Biochemist: The target is a bacterial YdhG-like domain-containing protein.

Target sequence: MADDSDVTAFLATVPDAQRRADAERLCELAAEVTGAPPALWSGSIIGFGSHHYRYESGREGDTPAIGFSPRKAALVLYYLPDDESLRARLGSHTTGKGCVYVKRLADVDEEVLGELIRAAFQTRNVT

Starting minibinder: SVDARFEALDLIFEKYRGDLEVLKVLHEAMTRIIDRVGAKKLSDAQPFAYAKVRDALERAEEAQ

Predicted starting complex, target first:
Amino acid sequence: MADDSDVTAFLATVPDAQRRADAERLCELAAEVTGAPPALWSGSIIGFGSHHYRYESGREGDTPAIGFSPRKAALVLYYLPDDESLRARLGSHTTGKGCVYVKRLADVDEEVLGELIRAAFQTRNVT
Amino acid sequence: SVDARFEALDLIFEKYRGDLEVLKVLHEAMTRIIDRVGAKKLSDAQPFAYAKVRDALERAEEAQ
């Protein structure tokens, strides 16, 4: 897996060993399906690719094309597409405000998750 | 507008991201907007702006 030293250092701070192992695996899966290395955004969000935005005022910035954060209660995934068919086949998850919560990677189908990640990246990433 | 409100809150976050009380106010403000308009109506930067604030608040509370 391609390593980013900021990402590696951040993952080392995750105290729960199971959450940390799941986050490491999710980094591997996302890097594999996107072809992009993981990068640390805002100090705690692991992202893949880049998506440019502009507010109506003209102020600009970037988001990851797809990303996640290992949190105390769950892995939190950002920018997963609203594909009802794929999400129905994903396995155990819940929907938050602008995100998807996954407690354990063992509870989801990694091929389905990989397809969701690939789709988000293809739609949002600026090469 | 929703876009202008999120931009303003995002700018406050960037300036005061280390202040727990500011993070609480930002999180509450963004949450109210999302509850009113629906999470599926957020576009572009807005989910990420909310994600940054929510994550920073959670981390700040855990550090207490």

All structures and outcomes here are computed predictions, untested by experiment.

What happens in the first round, with binder Tyr50 to Phe in helix 3?

Structural biologist: It is predicted to be tolerated, without gain. Either ring rests against target Lys97, so the hydroxyl seems dispensable. The starting design remains the template, the best design so far, on which each substitution is made and judged.

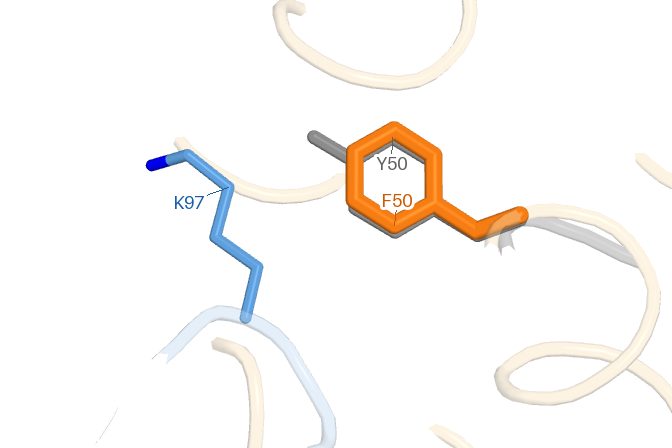
Tyr50 to Phe beside target Lys97, with the old side chain gray, the new orange and target residues blue. The close-ups each come from a single predicted structure, whose polar contacts are dashed; the text follows the consensus of the predictions, so the two can differ.

Biochemist: And binder Asp55 to Glu, in the same helix?

Structural biologist: Predicted binding hardly changes, so Asp stays. Both acids form a salt bridge with target Arg71 and a hydrogen bond with target Ser69. The longer Glu trades a hydrogen bond to target Ser44 for one to target Tyr78, apparently an even exchange.

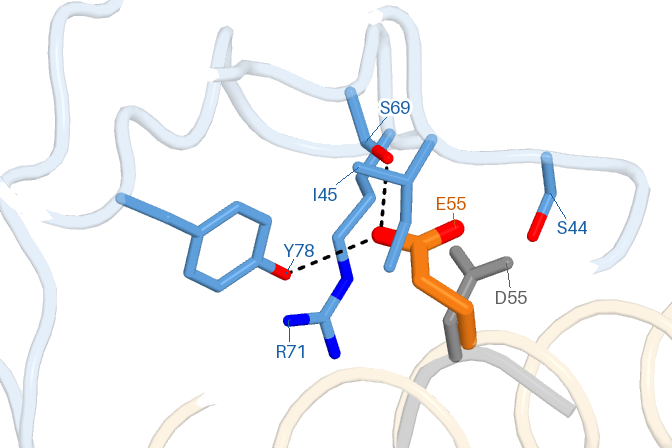
Asp55 to Glu among target Ser44, Ser69, Arg71 and Tyr78.

Biochemist: What about Ala45 to Gly, early in helix 3?

Structural biologist: The model rates them about equally, and the template stands. Removing the methyl group loosens contact with target Tyr53 and Tyr55, which suggests that this packing contributes little.

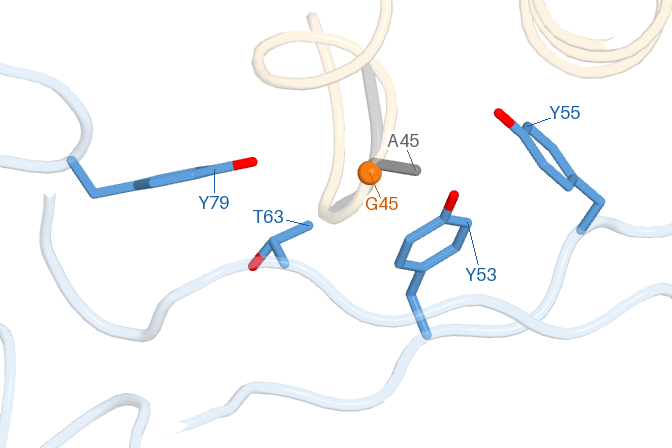
Ala45 to Gly near target Tyr53 and Tyr55.

Biochemist: How does Ala39 to Phe fare, in the loop before helix 3?

Structural biologist: It is predicted to improve binding and enters the template. Alanine meets only target Lys97, whereas the ring also covers target Gly98, plausibly burying more surface. Contacts shift elsewhere too, including a new salt bridge from binder Glu62 to target Arg71, so the benefit may not be purely local.

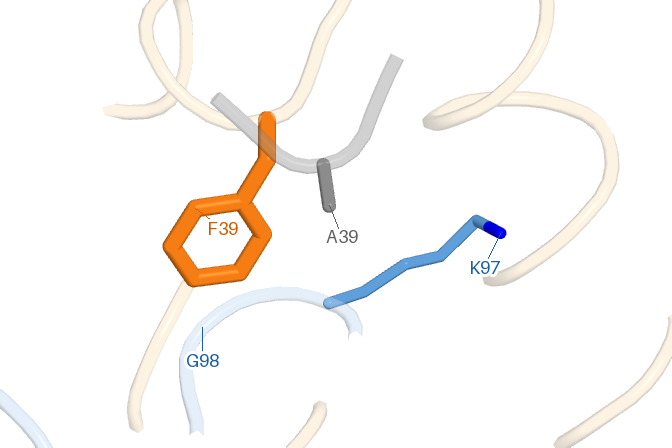
Ala39 to Phe beside target Lys97 and Gly98.

Biochemist: Back in helix 3, what does Lys52 to Ala do?

Structural biologist: The design is far less likely to bind, by the model. Lysine lies against target Ser42, which alanine scarcely reaches. That lost packing may matter, though it hardly explains so large a drop.

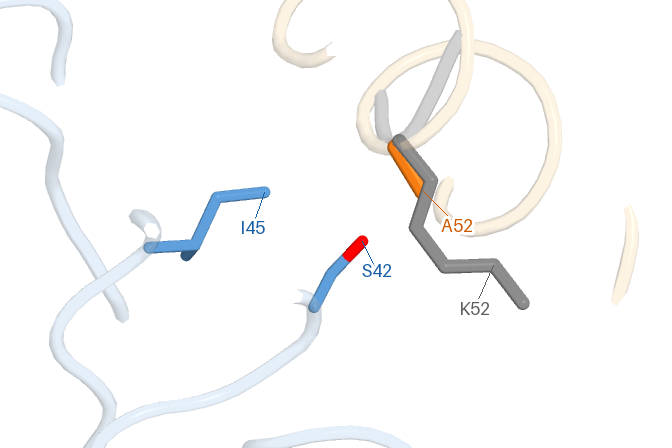
Lys52 to Ala near target Ser42 and Ile45.

Biochemist: And Glu58 to Asp, further along?

Structural biologist: This is neutral in the prediction, and Glu stays. In this template it only grazes target Arg71, Val76 and Tyr101, and Asp only grazes that arginine, so there seems little to lose.

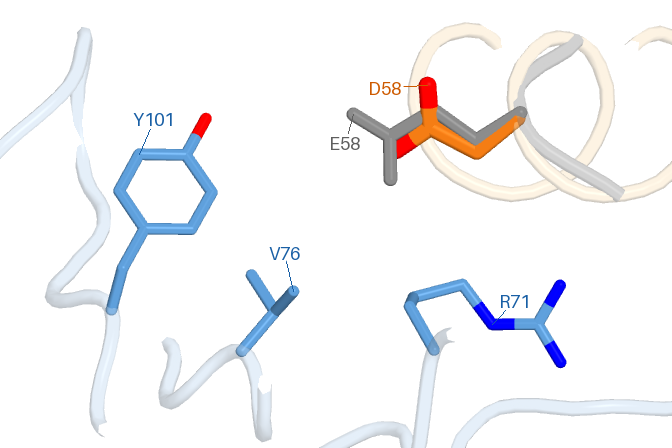
Glu58 to Asp near target Arg71, Val76 and Tyr101.

Biochemist: What comes of Ala51 to Val, midway along that helix?

Structural biologist: It is predicted to be tolerated, but is not adopted. Valine keeps alanine's contact with target Tyr78 and adds target Tyr79. There appears to be room for a branched side chain, without any clear reward.

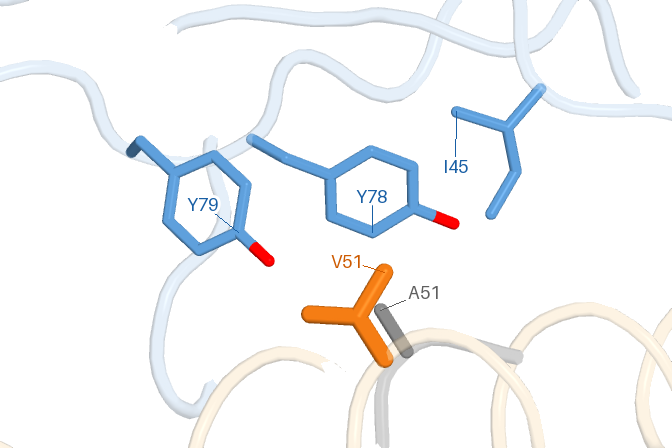
Ala51 to Val beside target Tyr78 and Tyr79.

Biochemist: What if the binder's new Phe39 goes to Tyr?

Structural biologist: The modelled interface is about as good, so Phe remains. Both rings lie against target Lys97 and Gly98, suggesting that the ring matters and the hydroxyl adds little.

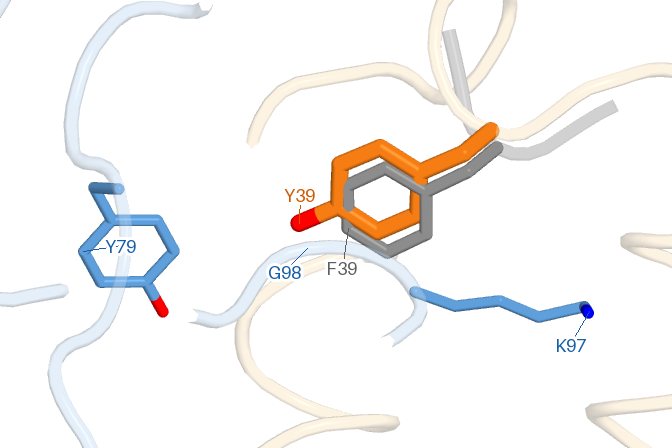
Phe39 to Tyr with target Tyr79, Lys97 and Gly98.

Biochemist: And Glu62 to Gln, near the binder's C terminus?

Structural biologist: The modelled interface deteriorates sharply. Glutamate forms a salt bridge with target Arg71 and a hydrogen bond to the backbone of target Lys72. Glutamine still touches that lysine but loses both bonds. As the two are similar in size, the negative charge is probably what counts.

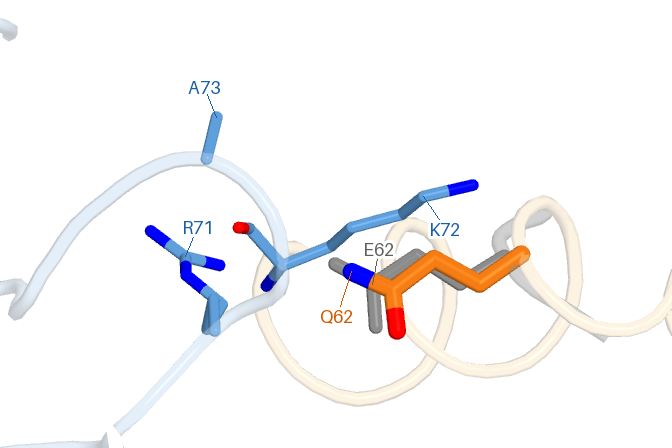
Glu62 to Gln beside target Arg71 and Lys72.

Biochemist: How does the round with binder Tyr50 to Val go?

Structural biologist: It is predicted to impair binding. Tyrosine leans on target Lys97, while valine finds no lasting partner. Since Phe is tolerated, a ring long enough to reach that lysine seems to be the useful feature.

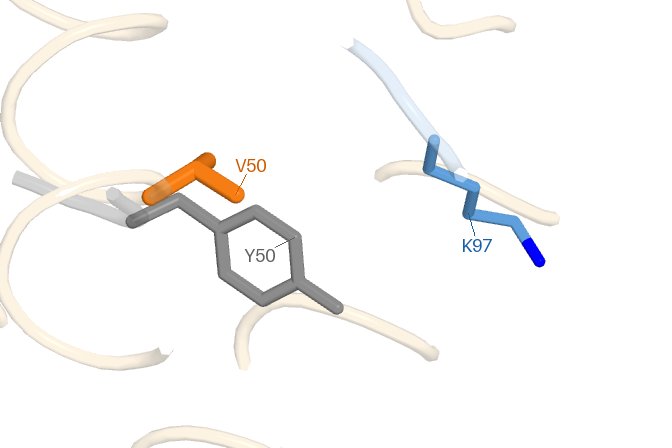
Tyr50 to Val near target Lys97.

Biochemist: What about Arg54 to Ile, a helical turn later?

Structural biologist: That design is inferior by the score. Arginine donates a hydrogen bond to the backbone of target Lys97. The shorter, nonpolar isoleucine cannot, and merely brushes the nearby surface, which may explain the decline.

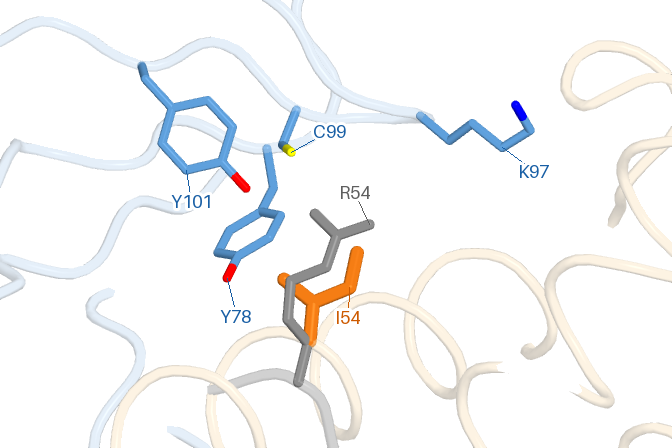
Arg54 to Ile among target Tyr78, Lys97 and Tyr101.

Biochemist: And Phe48 to Arg, also in helix 3?

Structural biologist: It is predicted to be severely damaging. Phenylalanine nestles against target Trp41, Thr63 and Pro64. Arginine hydrogen-bonds to that threonine and reaches target Tyr53, but leaves the tryptophan and proline. A charged group probably suits this largely nonpolar patch poorly.

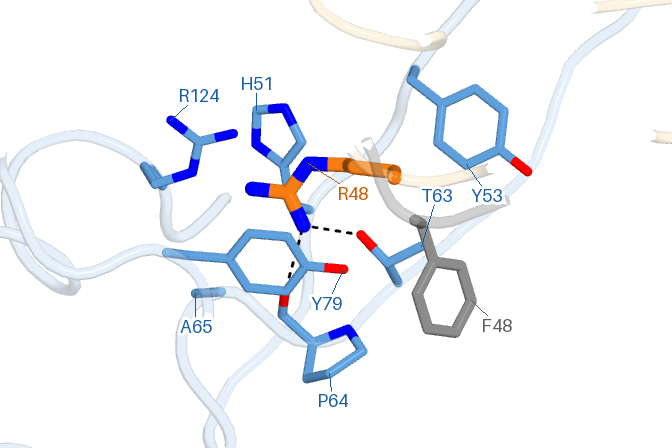
Phe48 to Arg among target Tyr53, Thr63 and Pro64.

Biochemist: What follows from reversing a binder charge, Lys52 to Glu?

Structural biologist: Binding becomes much less likely, by the model. Glutamate keeps contact with target Ser42 and even hydrogen-bonds to it, but binder Arg17 loses its hydrogen bonds to that serine. Taken with the alanine result, this hints that lysine's positive charge or length matters beyond simple contact.

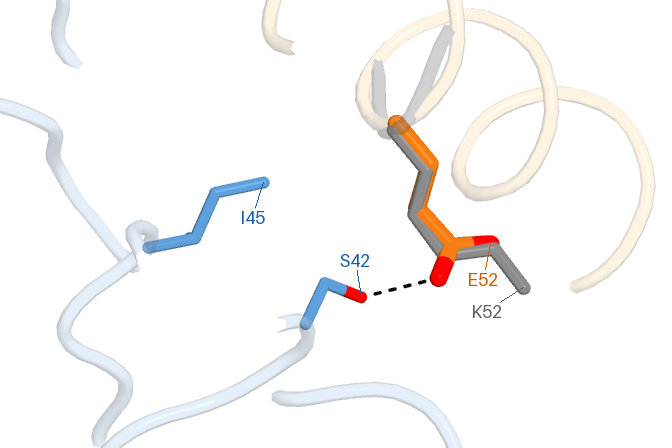
Lys52 to Glu near target Ser42 and Ile45.

Biochemist: In helix 2, what about Asp35 to Trp?

Structural biologist: This is predicted to impair binding greatly. Aspartate's salt bridge to target Lys97 disappears, tryptophan makes no consistent contact, and binder Tyr50 also loses its hold on that lysine. The acid may position the lysine for its neighbours.

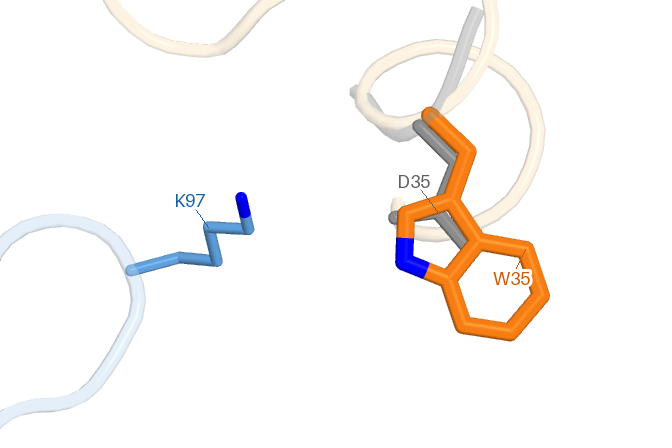
Asp35 to Trp near target Lys97.

Biochemist: And Pro47 to Gln, early in helix 3?

Structural biologist: The substitution is predicted to be advantageous and joins Phe39 in the template. Proline only skims target Tyr79, and glutamine skims both that and target Arg124, so the contacts don't explain the gain. Replacing proline might favor a more regular helix.

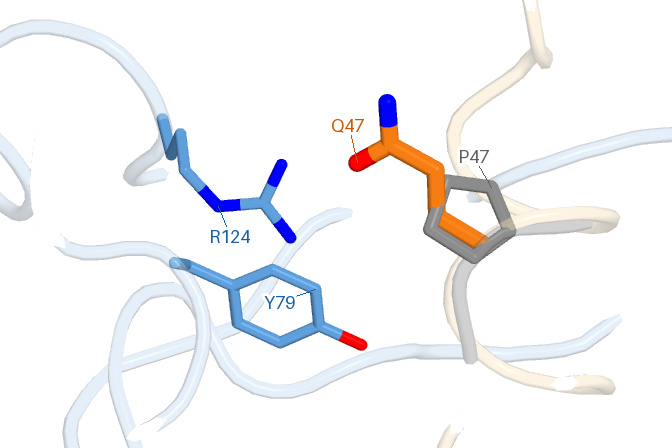
Pro47 to Gln near target Tyr79 and Arg124.

Biochemist: What does binder Arg59 to Ala do, late in that helix?

Structural biologist: The modelled interface improves, and Ala59 is carried forward. The arginine touches target Ser44 but also presses against target Arg71, bringing like charges together. Alanine hardly reaches that residue, and binder Glu58 now settles against it. Relief of repulsion is a likely reason.

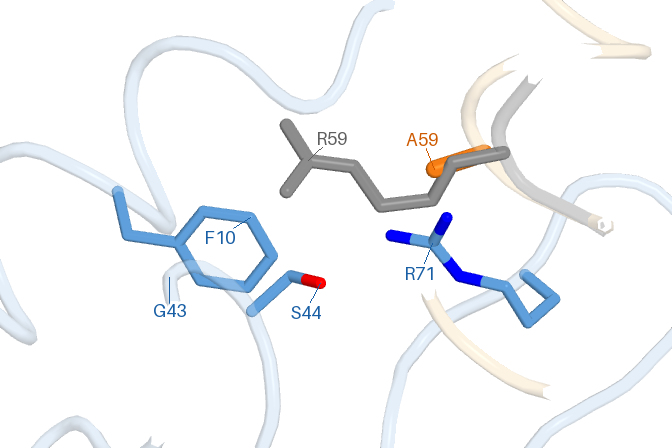
Arg59 to Ala near target Ser44 and Arg71.

Biochemist: Over in helix 1, how about Glu7 to Asp?

Structural biologist: Predicted binding stays level, leaving the template unchanged. Either acid touches target Tyr55, hydrogen-bonds to target Ser57 and pairs with target Arg59, so the shorter reach appears sufficient.

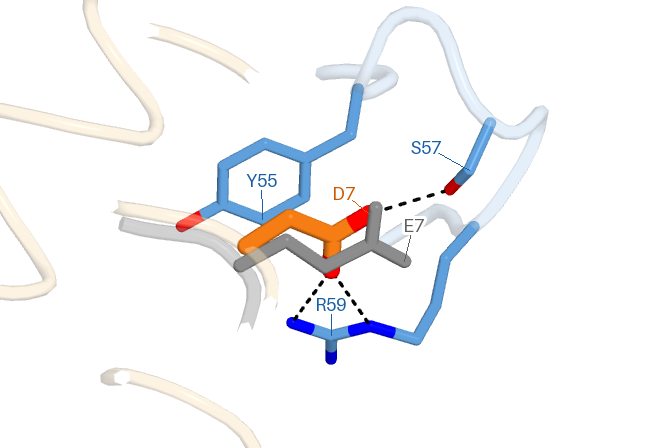
Glu7 to Asp beside target Tyr55, Ser57 and Arg59.

Biochemist: And binder Asp55 to Tyr?

Structural biologist: It is far inferior by the score, so Asp is retained. Tyrosine lies against target Ser44, Ser69 and Arg71, but gives up aspartate's hydrogen bonds to the serines and its salt bridge to the arginine. With Glu tolerated, this site seems to want an acid.

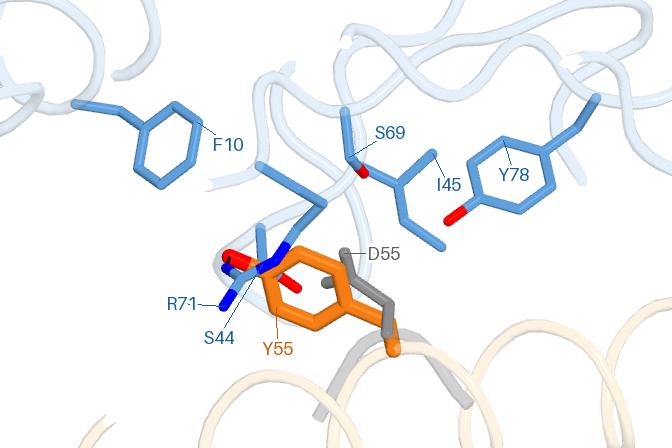
Asp55 to Tyr among target Ser44, Ser69 and Arg71.

Biochemist: Which design comes out best overall?

Structural biologist: The one combining Ala39 to Phe, Pro47 to Gln and Arg59 to Ala. By the model, it is far more likely to bind than the start, and its interface is predicted with confidence.

Its sequence is: SVDARFEALDLIFEKYRGDLEVLKVLHEAMTRIIDRVGFKKLSDAQQFAYAKVRDALEAAEEAQ

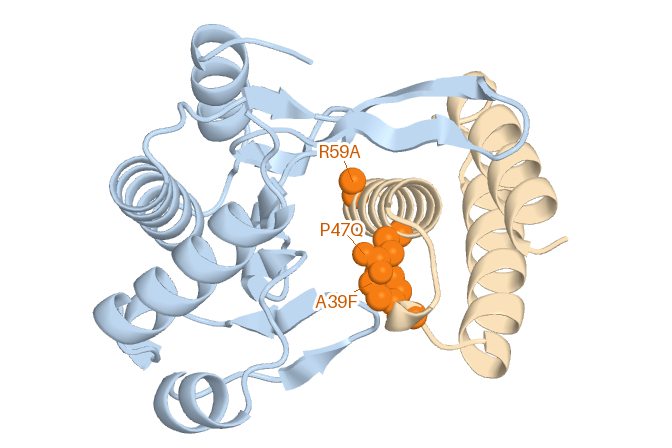
The final complex, with the target pale blue, the binder pale orange and side chains that differ from the start as orange spheres.

Biochemist: So what does this target want from a binder?

Structural biologist: The predictions favor acids at binder positions 55 and 62, facing target Arg71, with a small neutral residue at 59. Around target Lys97, they favor a binder with Asp35, aromatic rings at 39 and 50, and Arg54, although that arginine ends up bonded to target Tyr78. The binder also does best with Phe48 against target Trp41 and Pro64, Lys52 beside target Ser42, and Gln rather than Pro at 47.

They argue against removing the binder's negative charge at 35, 55 or 62, putting a charge at 48, shrinking the ring at 50 to a small side chain, neutralizing or reversing Lys52, or crowding target Arg71 with another positive charge.